Nanobody replacements at the helical face of an Imm33-like protein

The nanobody covers a mainly helical surface of an Imm33-like domain-containing protein from Bacteroidota. The site combines the target's N-terminal helix, a short proline-rich helix, and a loop and strand near the C-terminus, so nonpolar side chains lie among charged ones. All structures and outcomes here are model predictions, and none comes from an experiment.

Target sequence: MTWKEYEEVQKQICKENGADWQATPPDFIIGLATNLDKTPIYGVRDVRSDKTSGWYIWSGEYSAADDFYKPVCAAHLVDLFPPIVHYLGLAEGWRFIIDKDGYEDIWYEQD

Starting nanobody: QVQLQESGGGLVQPGGSLRLSCAASGTTFSLIIMGWYRQAPGKERELVASITKRGRTNYAESVEGRFTISRDNVKNTLYLQMNSLKPEDTAMYYCRDLVYGSWGQGTQVTVSS

Modelled complex:
Amino acid sequence: MTWKEYEEVQKQICKENGADWQATPPDFIIGLATNLDKTPIYGVRDVRSDKTSGWYIWSGEYSAADDFYKPVCAAHLVDLFPPIVHYLGLAEGWRFIIDKDGYEDIWYEQD
Amino acid sequence: QVQLQESGGGLVQPGGSLRLSCAASGTTFSLIIMGWYRQAPGKERELVASITKRGRTNYAESVEGRFTISRDNVKNTLYLQMNSLKPEDTAMYYCRDLVYGSWGQGTQVTVSS
Repeated sequence: MTWKEYEEVQKQICKENGADWQATPPDFIIGLATNLDKTPIYGVRDVRSDKTSGWYIWSGEYSAADDFYKPVCAAHLVDLFPPIVHYLGLAEGWRFIIDKDGYEDIWYEQD
Repeated sequence: QVQLQESGGGLVQPGGSLRLSCAASGTTFSLIIMGWYRQAPGKERELVASITKRGRTNYAESVEGRFTISRDNVKNTLYLQMNSLKPEDTAMYYCRDLVYGSWGQGTQVTVSS
């Protein structure tokens, strides 16, 4: 799958949920916690900046440790865990939870 | 990794119908988004239809209203119901996993009088 092909799927996910599609360029930074082999997998899209997508993604239990998130390029998720890539088009303020059993929850959290 | 096997292709007259099937194995089918592609001779593969995990469908403009994509998560099978077939629908049809990018081997559909 090319990044452009993933973006077309992202647009369908956004349409399904009533979200605007907001690009995550493949070279933009995602805050990624280690051990995406656990479930649930959580994603939160905060405000985007010049080189950061606004995405923070983790699996299992959250930690407040200073090094919990590591910076990775969004394209790296294709190699690590492709299912996450479909959600990266959700706009700022959107969140998701997914698990290994097909659970999917996508919502907007307004501050 | 998913293994995909298409079936149900064949020769049909214009205005006829066919139902394609795609059997999936080696993955949890309910967790993946699926699509049908086609490739006519001398052309690139094009997306015909896609379906999300929750069943939202999308169609190429050229087939909208004539083709219906569906899925059976119990049988791990993707379907394409093709109605009102036209000669320009003649192509090799492929199913695809839109998470990992795996392709089936294809099934030939030929619409000829």

Numbering runs sequentially along each chain and follows no antibody scheme. Replacements are always in the binder, and each mutant is built from and compared with the best design so far.

Mutant 1. Arg56→Thr changes a CDR2 residue that lies against target Lys15 and Glu16, with its positive charge near the lysine's. The predicted effect is positive, and this becomes the best design so far. Thr56 hydrogen-bonds to Glu16 and makes a backbone hydrogen bond with target Gln12, though binder Lys53 loses its bond to target Tyr87. Relief of charge repulsion and the new bonds probably explain the gain.

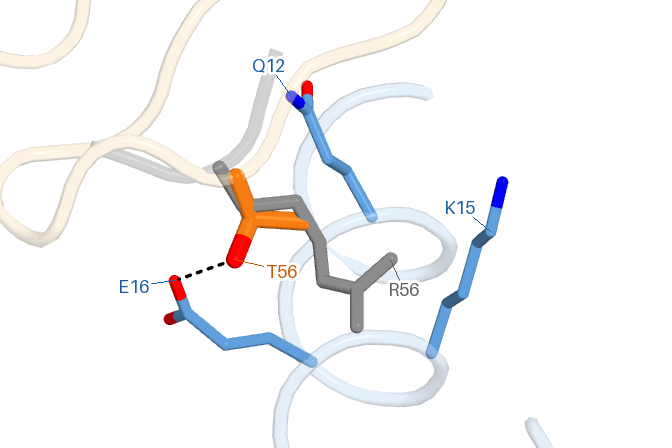
Arg56→Thr beside target Gln12, Lys15 and Glu16, with the old side chain gray, the new one orange and target residues blue. Each close-up shows one of several predicted models, with close polar atoms joined by dashes; some don't hold up in repeat predictions, and the text doesn't count them.

Mutant 2. Tyr100→His alters the CDR3 ring resting on target Pro82 and Pro83. The modelled interaction gets weaker. His100 reaches only Pro82, and CDR1 shifts its contacts around target Asp101 and Pro83. The larger tyrosine ring likely covers the nonpolar prolines better.

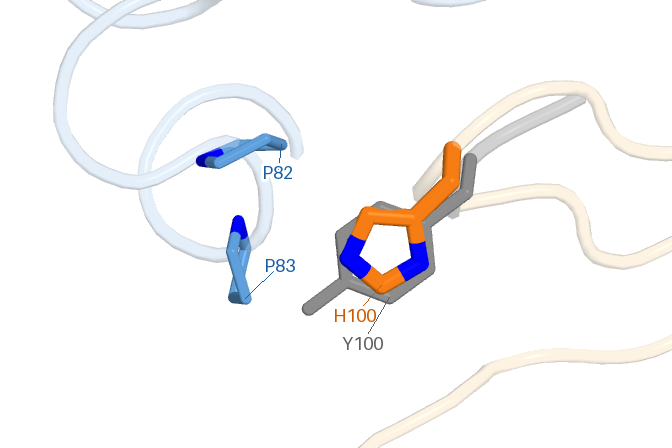
Tyr100→His with target Pro82 and Pro83.

Mutant 3. Val99→Met replaces a CDR3 residue that nestles against target Pro82, Pro83 and His86 and has a backbone hydrogen bond with target Tyr6. The mutant is inferior by the score. Met99 retains only Pro83, and binder Ile33 and Leu98 also lose some packing. The long side chain may unseat the loop from a spot that fits compact valine.

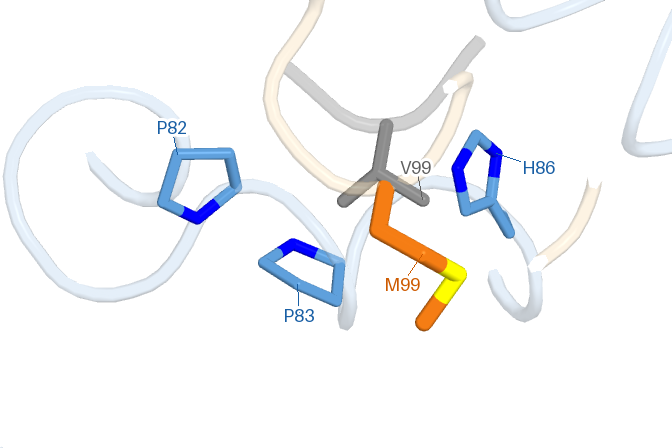
Val99→Met with target Pro82, Pro83 and His86.

Mutant 4. Leu98→His and Tyr100→Lys both fall in CDR3. The leucine touches target Met1 and Val9 and has a backbone hydrogen bond with His86, while the tyrosine covers target Pro82 and Pro83. The predicted effect is strongly negative, and no reliable complex emerges. Polar groups probably suit these nonpolar surfaces poorly, though the two replacements cannot be judged separately.

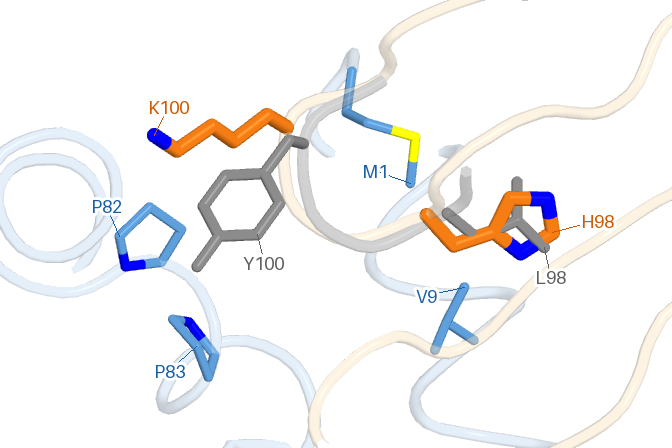
Leu98→His and Tyr100→Lys with target Met1, Val9, Pro82 and Pro83.

Mutant 5. Arg54→Ile in CDR2 comes with Arg96→Leu in CDR3. Arg54 forms salt bridges with target Glu16 and Glu104 and a hydrogen bond with Asn17; Arg96 touches target Met1 and pairs with Glu5. This mutant is far inferior by the score and has no trustworthy placement. Leaving those glutamates without their positive partners is a plausible cause.

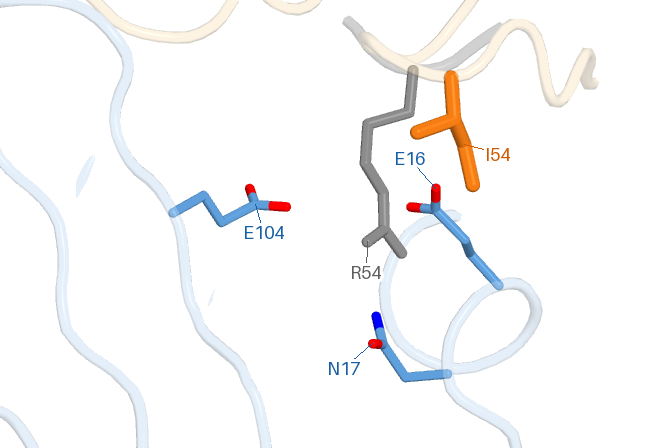
Arg54→Ile with target Glu16, Asn17 and Glu104.

Mutant 6. Leu31→Ser and Ile33→Val shrink CDR1 residues, the first touching target Asp101 and the second target Val9, Ile13 and His86. The mutant is predicted to bind more tightly, and both replacements are carried forward. Ser31 only grazes target Asp101 and Gly102, Val33 keeps Val9 and His86, and binder Lys53 regains its bond to target Tyr87. Less bulk may let the loops settle, but neither replacement can take sole credit.

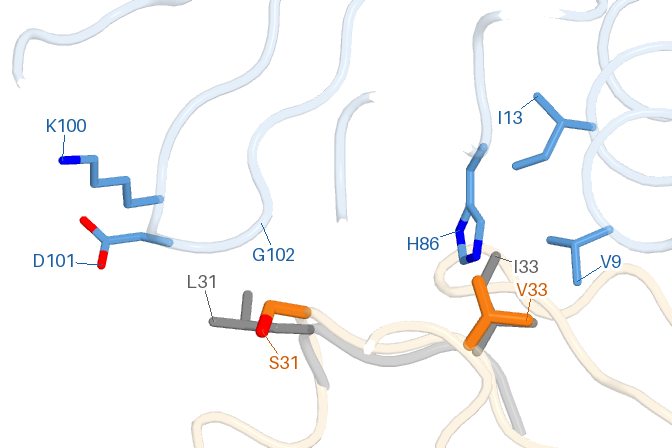
Leu31→Ser and Ile33→Val with target Val9, Ile13, His86, Lys100, Asp101 and Gly102.

Mutant 7. Ser50→Lys changes a CDR2 residue hydrogen-bonded to target Gln12, and Asp97→Leu a CDR3 residue that just brushes target Met1. The modelled interaction gets much weaker, with no dependable binding position. Lysine may be too long for the serine's space, or the aspartate may help shape its loop.

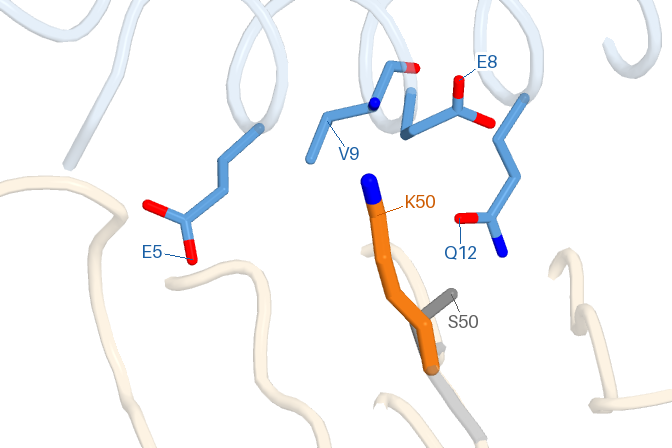
Ser50→Lys, laid onto the earlier design's pose, with target Glu5, Glu8, Val9 and Gln12.

Mutant 8. Arg54→Phe and Gly55→Leu are neighbors in CDR2. The arginine lies on target Glu16 and pairs with Glu104, while the glycine scarcely meets Glu16. Predicted binding is far weaker. Phe54 touches both glutamates but cannot form a salt bridge, and Leu55 finds no lasting contact. Lost charge pairing, a turn strained without its glycine, or both could be responsible.

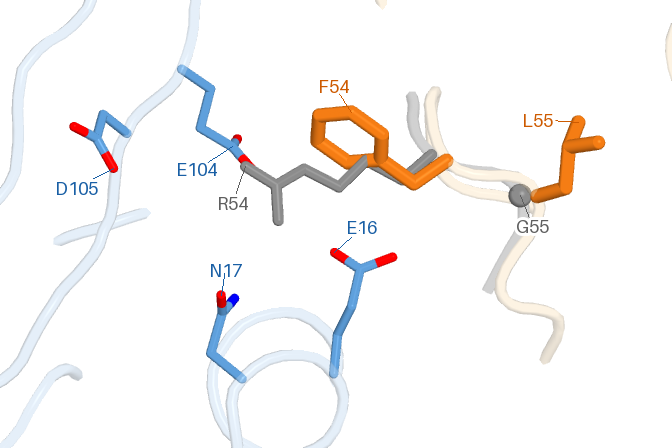
Arg54→Phe and Gly55→Leu with target Glu16, Asn17, Glu104 and Asp105.

Mutant 9. Asn58→Met alters a CDR2 residue lightly touching target Gln12, and Leu98→Ile reshapes the CDR3 side chain on target Met1 and Val9. The predicted effect is strongly negative. Yet Met58 packs against Gln12 and Ile98 keeps all the leucine's partners, so the contacts do not explain the drop.

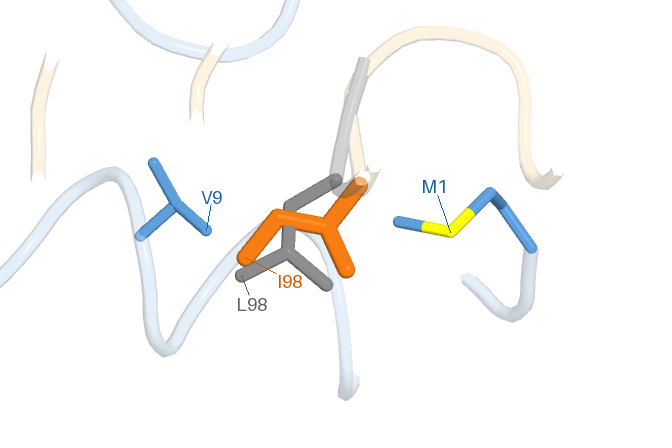
Leu98→Ile with target Met1 and Val9.

Mutant 10. Arg54→Ser changes the partner of target Glu16 and Glu104, while Leu98→Phe puts a ring where leucine meets target Met1 and Val9. The result is far inferior by the score. Ser54 hydrogen-bonds to Glu16, but the Glu104 salt bridge goes, as does binder Thr52's packing on Glu16. Phe98 keeps the same partners. The missing charge is a likely contributor, though the ring may also fit poorly.

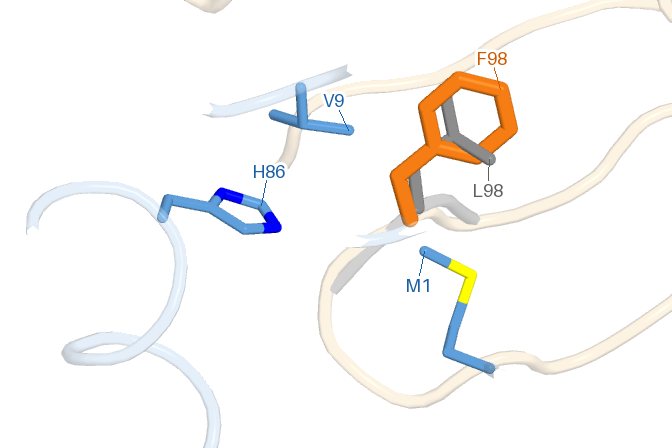
Leu98→Phe with target Met1, Val9 and His86.

Mutant 11. Lys53→Arg changes a CDR2 residue that pairs with target Glu104 and hydrogen-bonds to Tyr87 and the Gly102 backbone. The predicted effect is neutral, and lysine stays. Arg53 keeps the salt bridge and the Tyr87 bond while exchanging Gly102 for target His86, apparently an even trade.

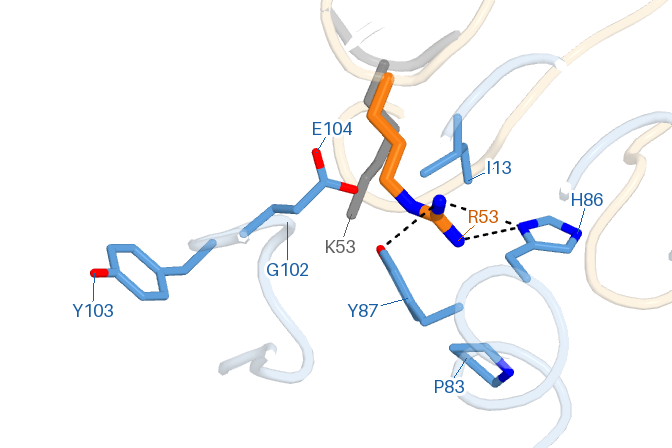
Lys53→Arg with nearby target residues including His86, Tyr87, Gly102 and Glu104.

Mutant 12. Gly55→Ala adds a methyl group where CDR2 skims target Glu16, and Arg96→Gly removes the side chain meeting target Met1 and Glu5. The modelled interaction gets much weaker. Ala55 still skims Glu16, but Gly96 holds no contact. Binder Tyr37 and Arg45 engage Glu5 instead, while hydrogen bonds to target Tyr6 and Tyr87 disappear. This suggests a shifted binder, with either replacement possibly contributing.

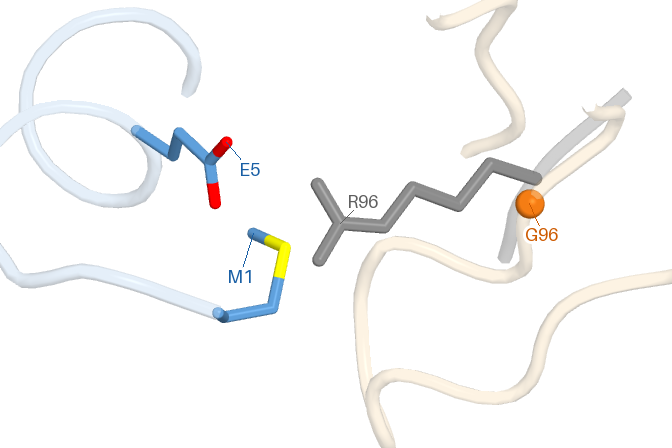
Arg96→Gly with target Met1 and Glu5.

Mutant 13. Leu98→Val shortens the CDR3 side chain on target Met1 and Val9, and Gly101→Trp enlarges a binder residue that hardly reaches Met1. The mutant is predicted to bind far more weakly, and its placement is uncertain. Valine may underfill the site, or tryptophan may crowd the target's N-terminus.

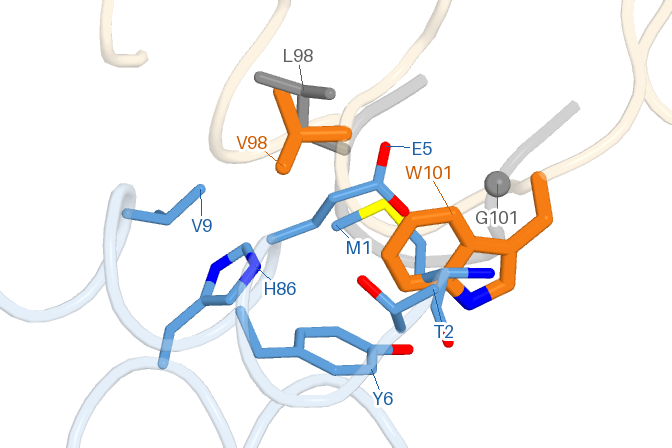
Leu98→Val and Gly101→Trp, laid onto the earlier design's pose, with target Met1, Thr2, Glu5, Tyr6, Val9 and His86.

Mutant 14. Ser31→Ala and Val33→Ile revisit CDR1, where serine grazes target Asp101 and Gly102 and valine sits on target Val9 and His86. The modelled interaction is essentially unchanged, so neither is kept. Ala31 remains peripheral and Ile33 recovers target Ile13. Position 33 seems to accept either branched residue, which hints that mutant 6 gained by shedding Leu31.

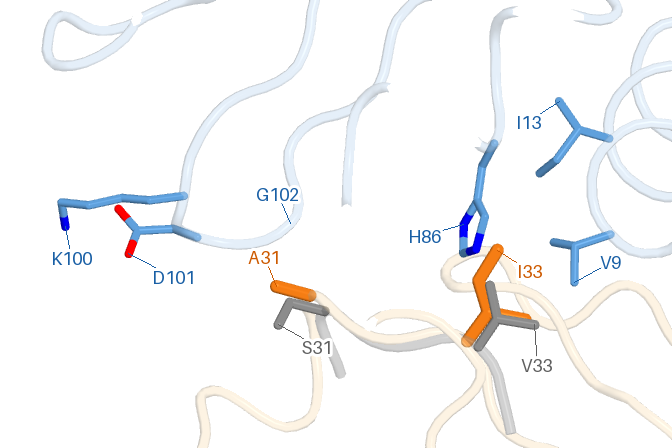
Ser31→Ala and Val33→Ile with target Val9, Ile13, His86, Lys100, Asp101 and Gly102.

Mutant 15. Asn58→Leu and Asp97→Asn change residues in faint contact with target Gln12 and Met1, respectively. The mutant is about level by the score and is not adopted. Leu58 packs against Gln12, Asn97 has no stable partner, and binder Ser30 bonds to the target's Asp101 backbone. This tolerance casts suspicion on Lys50 in mutant 7 and Ile98 in mutant 9, without proving either responsible.

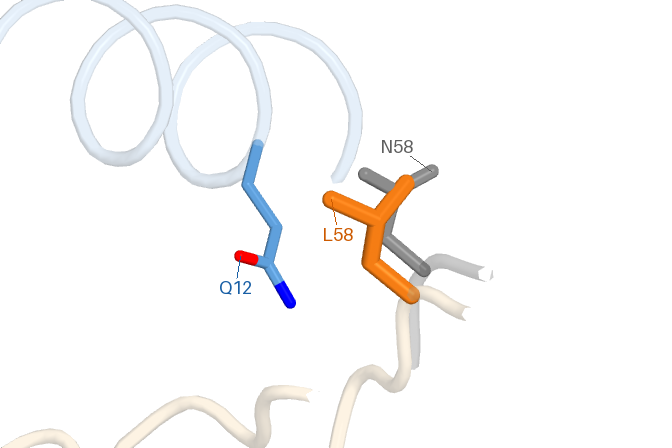
Asn58→Leu with target Gln12.

Mutant 16. Arg96→Ser, on its own, shortens the CDR3 residue that touches target Met1 and pairs with Glu5. The predicted effect is strongly negative. Ser96 keeps neither partner. Binder Tyr37 and Arg45 again take up Glu5, and binder Thr52 loses its packing on target Glu16. Arginine's reach and charge evidently matter here, and a salt bridge from the framework does not compensate.

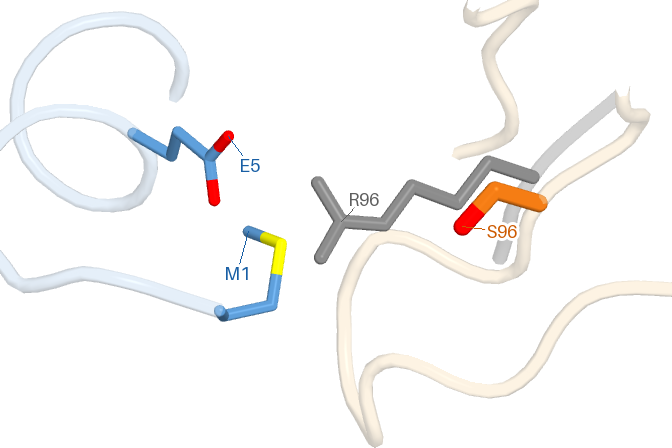
Arg96→Ser with target Met1 and Glu5.

Mutant 17. Thr52→Leu replaces a CDR2 residue that touches target Gln12 and hydrogen-bonds to Glu16, while Arg96→Trp replaces the partner of target Met1 and Glu5. The modelled interaction gets weaker. Leu52 adds target Ile13 but loses the hydrogen bond, and Trp96 covers Met1 and Glu5 without a salt bridge. Binder Val33, Lys53 and Thr56 also lose contacts. Tryptophan's bulk may explain why the drop is milder than with serine.

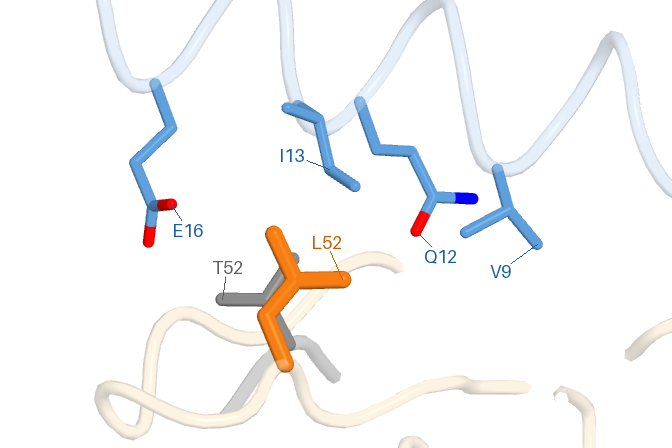
Thr52→Leu with target Val9, Gln12, Ile13 and Glu16.

Mutant 18. Lys53→Arg is combined with Thr56→Tyr in CDR2. The lysine engages target Tyr87, Gly102 and Glu104, and the threonine hydrogen-bonds with target Gln12 and Glu16. The mutant is superior by the score and becomes the best design so far. Arg53 bonds to His86, Tyr87 and Glu104. Tyr56 gives up the Glu16 hydrogen bond but keeps the backbone bond and spreads over target Gln12, Lys15 and Glu16, while binder Arg54 stops packing on Glu16. Since Lys53→Arg alone was neutral, the broad, uncharged ring probably supplies the gain, perhaps helped by the arginine.

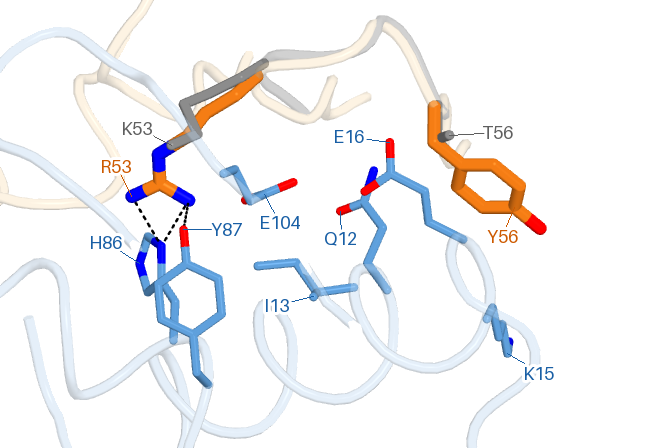
Lys53→Arg and Thr56→Tyr with target Gln12, Ile13, Lys15, Glu16, His86, Tyr87 and Glu104.

Mutant 19. Arg53→Ser shortens the CDR2 residue bonded to target His86, Tyr87 and Glu104, and Gly55→Asp adds an acid where glycine skims target Glu16. Predicted binding is much weaker. Ser53 scarcely reaches Glu104, Asp55 makes no lasting contact, and binder Ser50 loses its backbone bond with target Gln12. Removing a positive charge and adding a negative one probably suits this acidic patch badly.

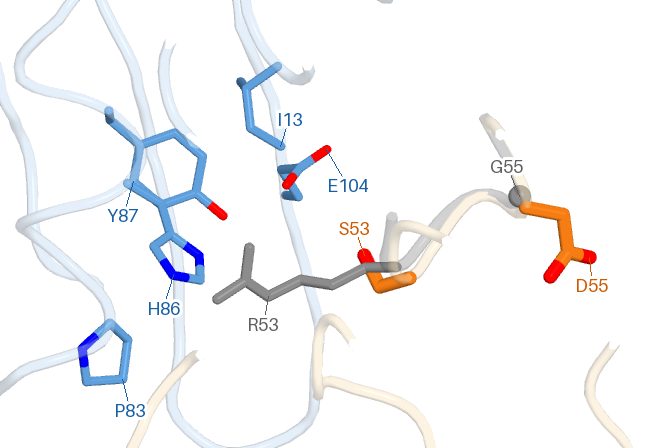
Arg53→Ser and Gly55→Asp with target Ile13, Pro83, His86, Tyr87 and Glu104.

The best design overall is mutant 18, which differs from the start by Leu31→Ser, Ile33→Val, Lys53→Arg and Arg56→Tyr. It is far superior to the starting nanobody by the score, and its interface is predicted with confidence.

Final nanobody: QVQLQESGGGLVQPGGSLRLSCAASGTTFSSIVMGWYRQAPGKERELVASITRRGYTNYAESVEGRFTISRDNVKNTLYLQMNSLKPEDTAMYYCRDLVYGSWGQGTQVTVSS

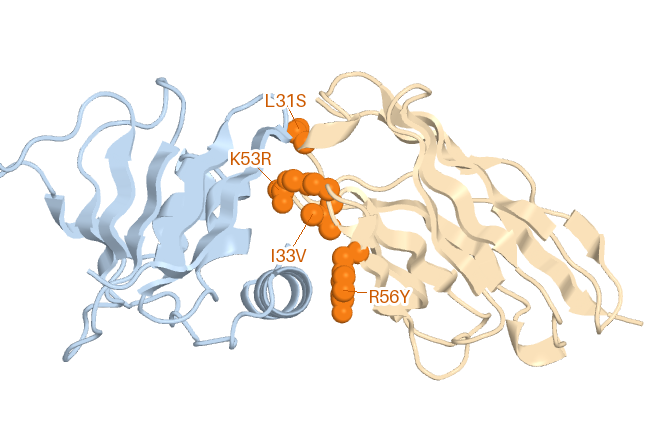
The whole final complex, with the target pale blue, the binder pale orange and side chains that differ from the start as orange spheres.

Against this target, the predictions favor long, positive side chains facing the glutamates: binder Arg96 at target Glu5, and Arg54 with arginine or lysine at 53 facing target Glu104. Beside target Lys15, they favor an uncharged residue at binder position 56, with tyrosine the best tried. Small polar Ser50 and Thr52 supply hydrogen bonds to target Gln12 and Glu16.

The nonpolar patch of target Met1, Val9, Pro82 and Pro83 appears to want a close fit from binder Leu98, Val99 and Tyr100, whose loop also makes backbone bonds with target Tyr6 and His86. In CDR1, the predictions favor a small residue at 31 and valine or isoleucine at 33, while position 58 looks more forgiving.

They disfavor removing the positive charges, lengthening Val99 or shrinking the ring at binder position 100. Every mutant altering Arg54, Gly55 or Leu98 also fares far worse in the models, although each carries a second replacement, so the case for keeping those residues is less direct than for Arg96.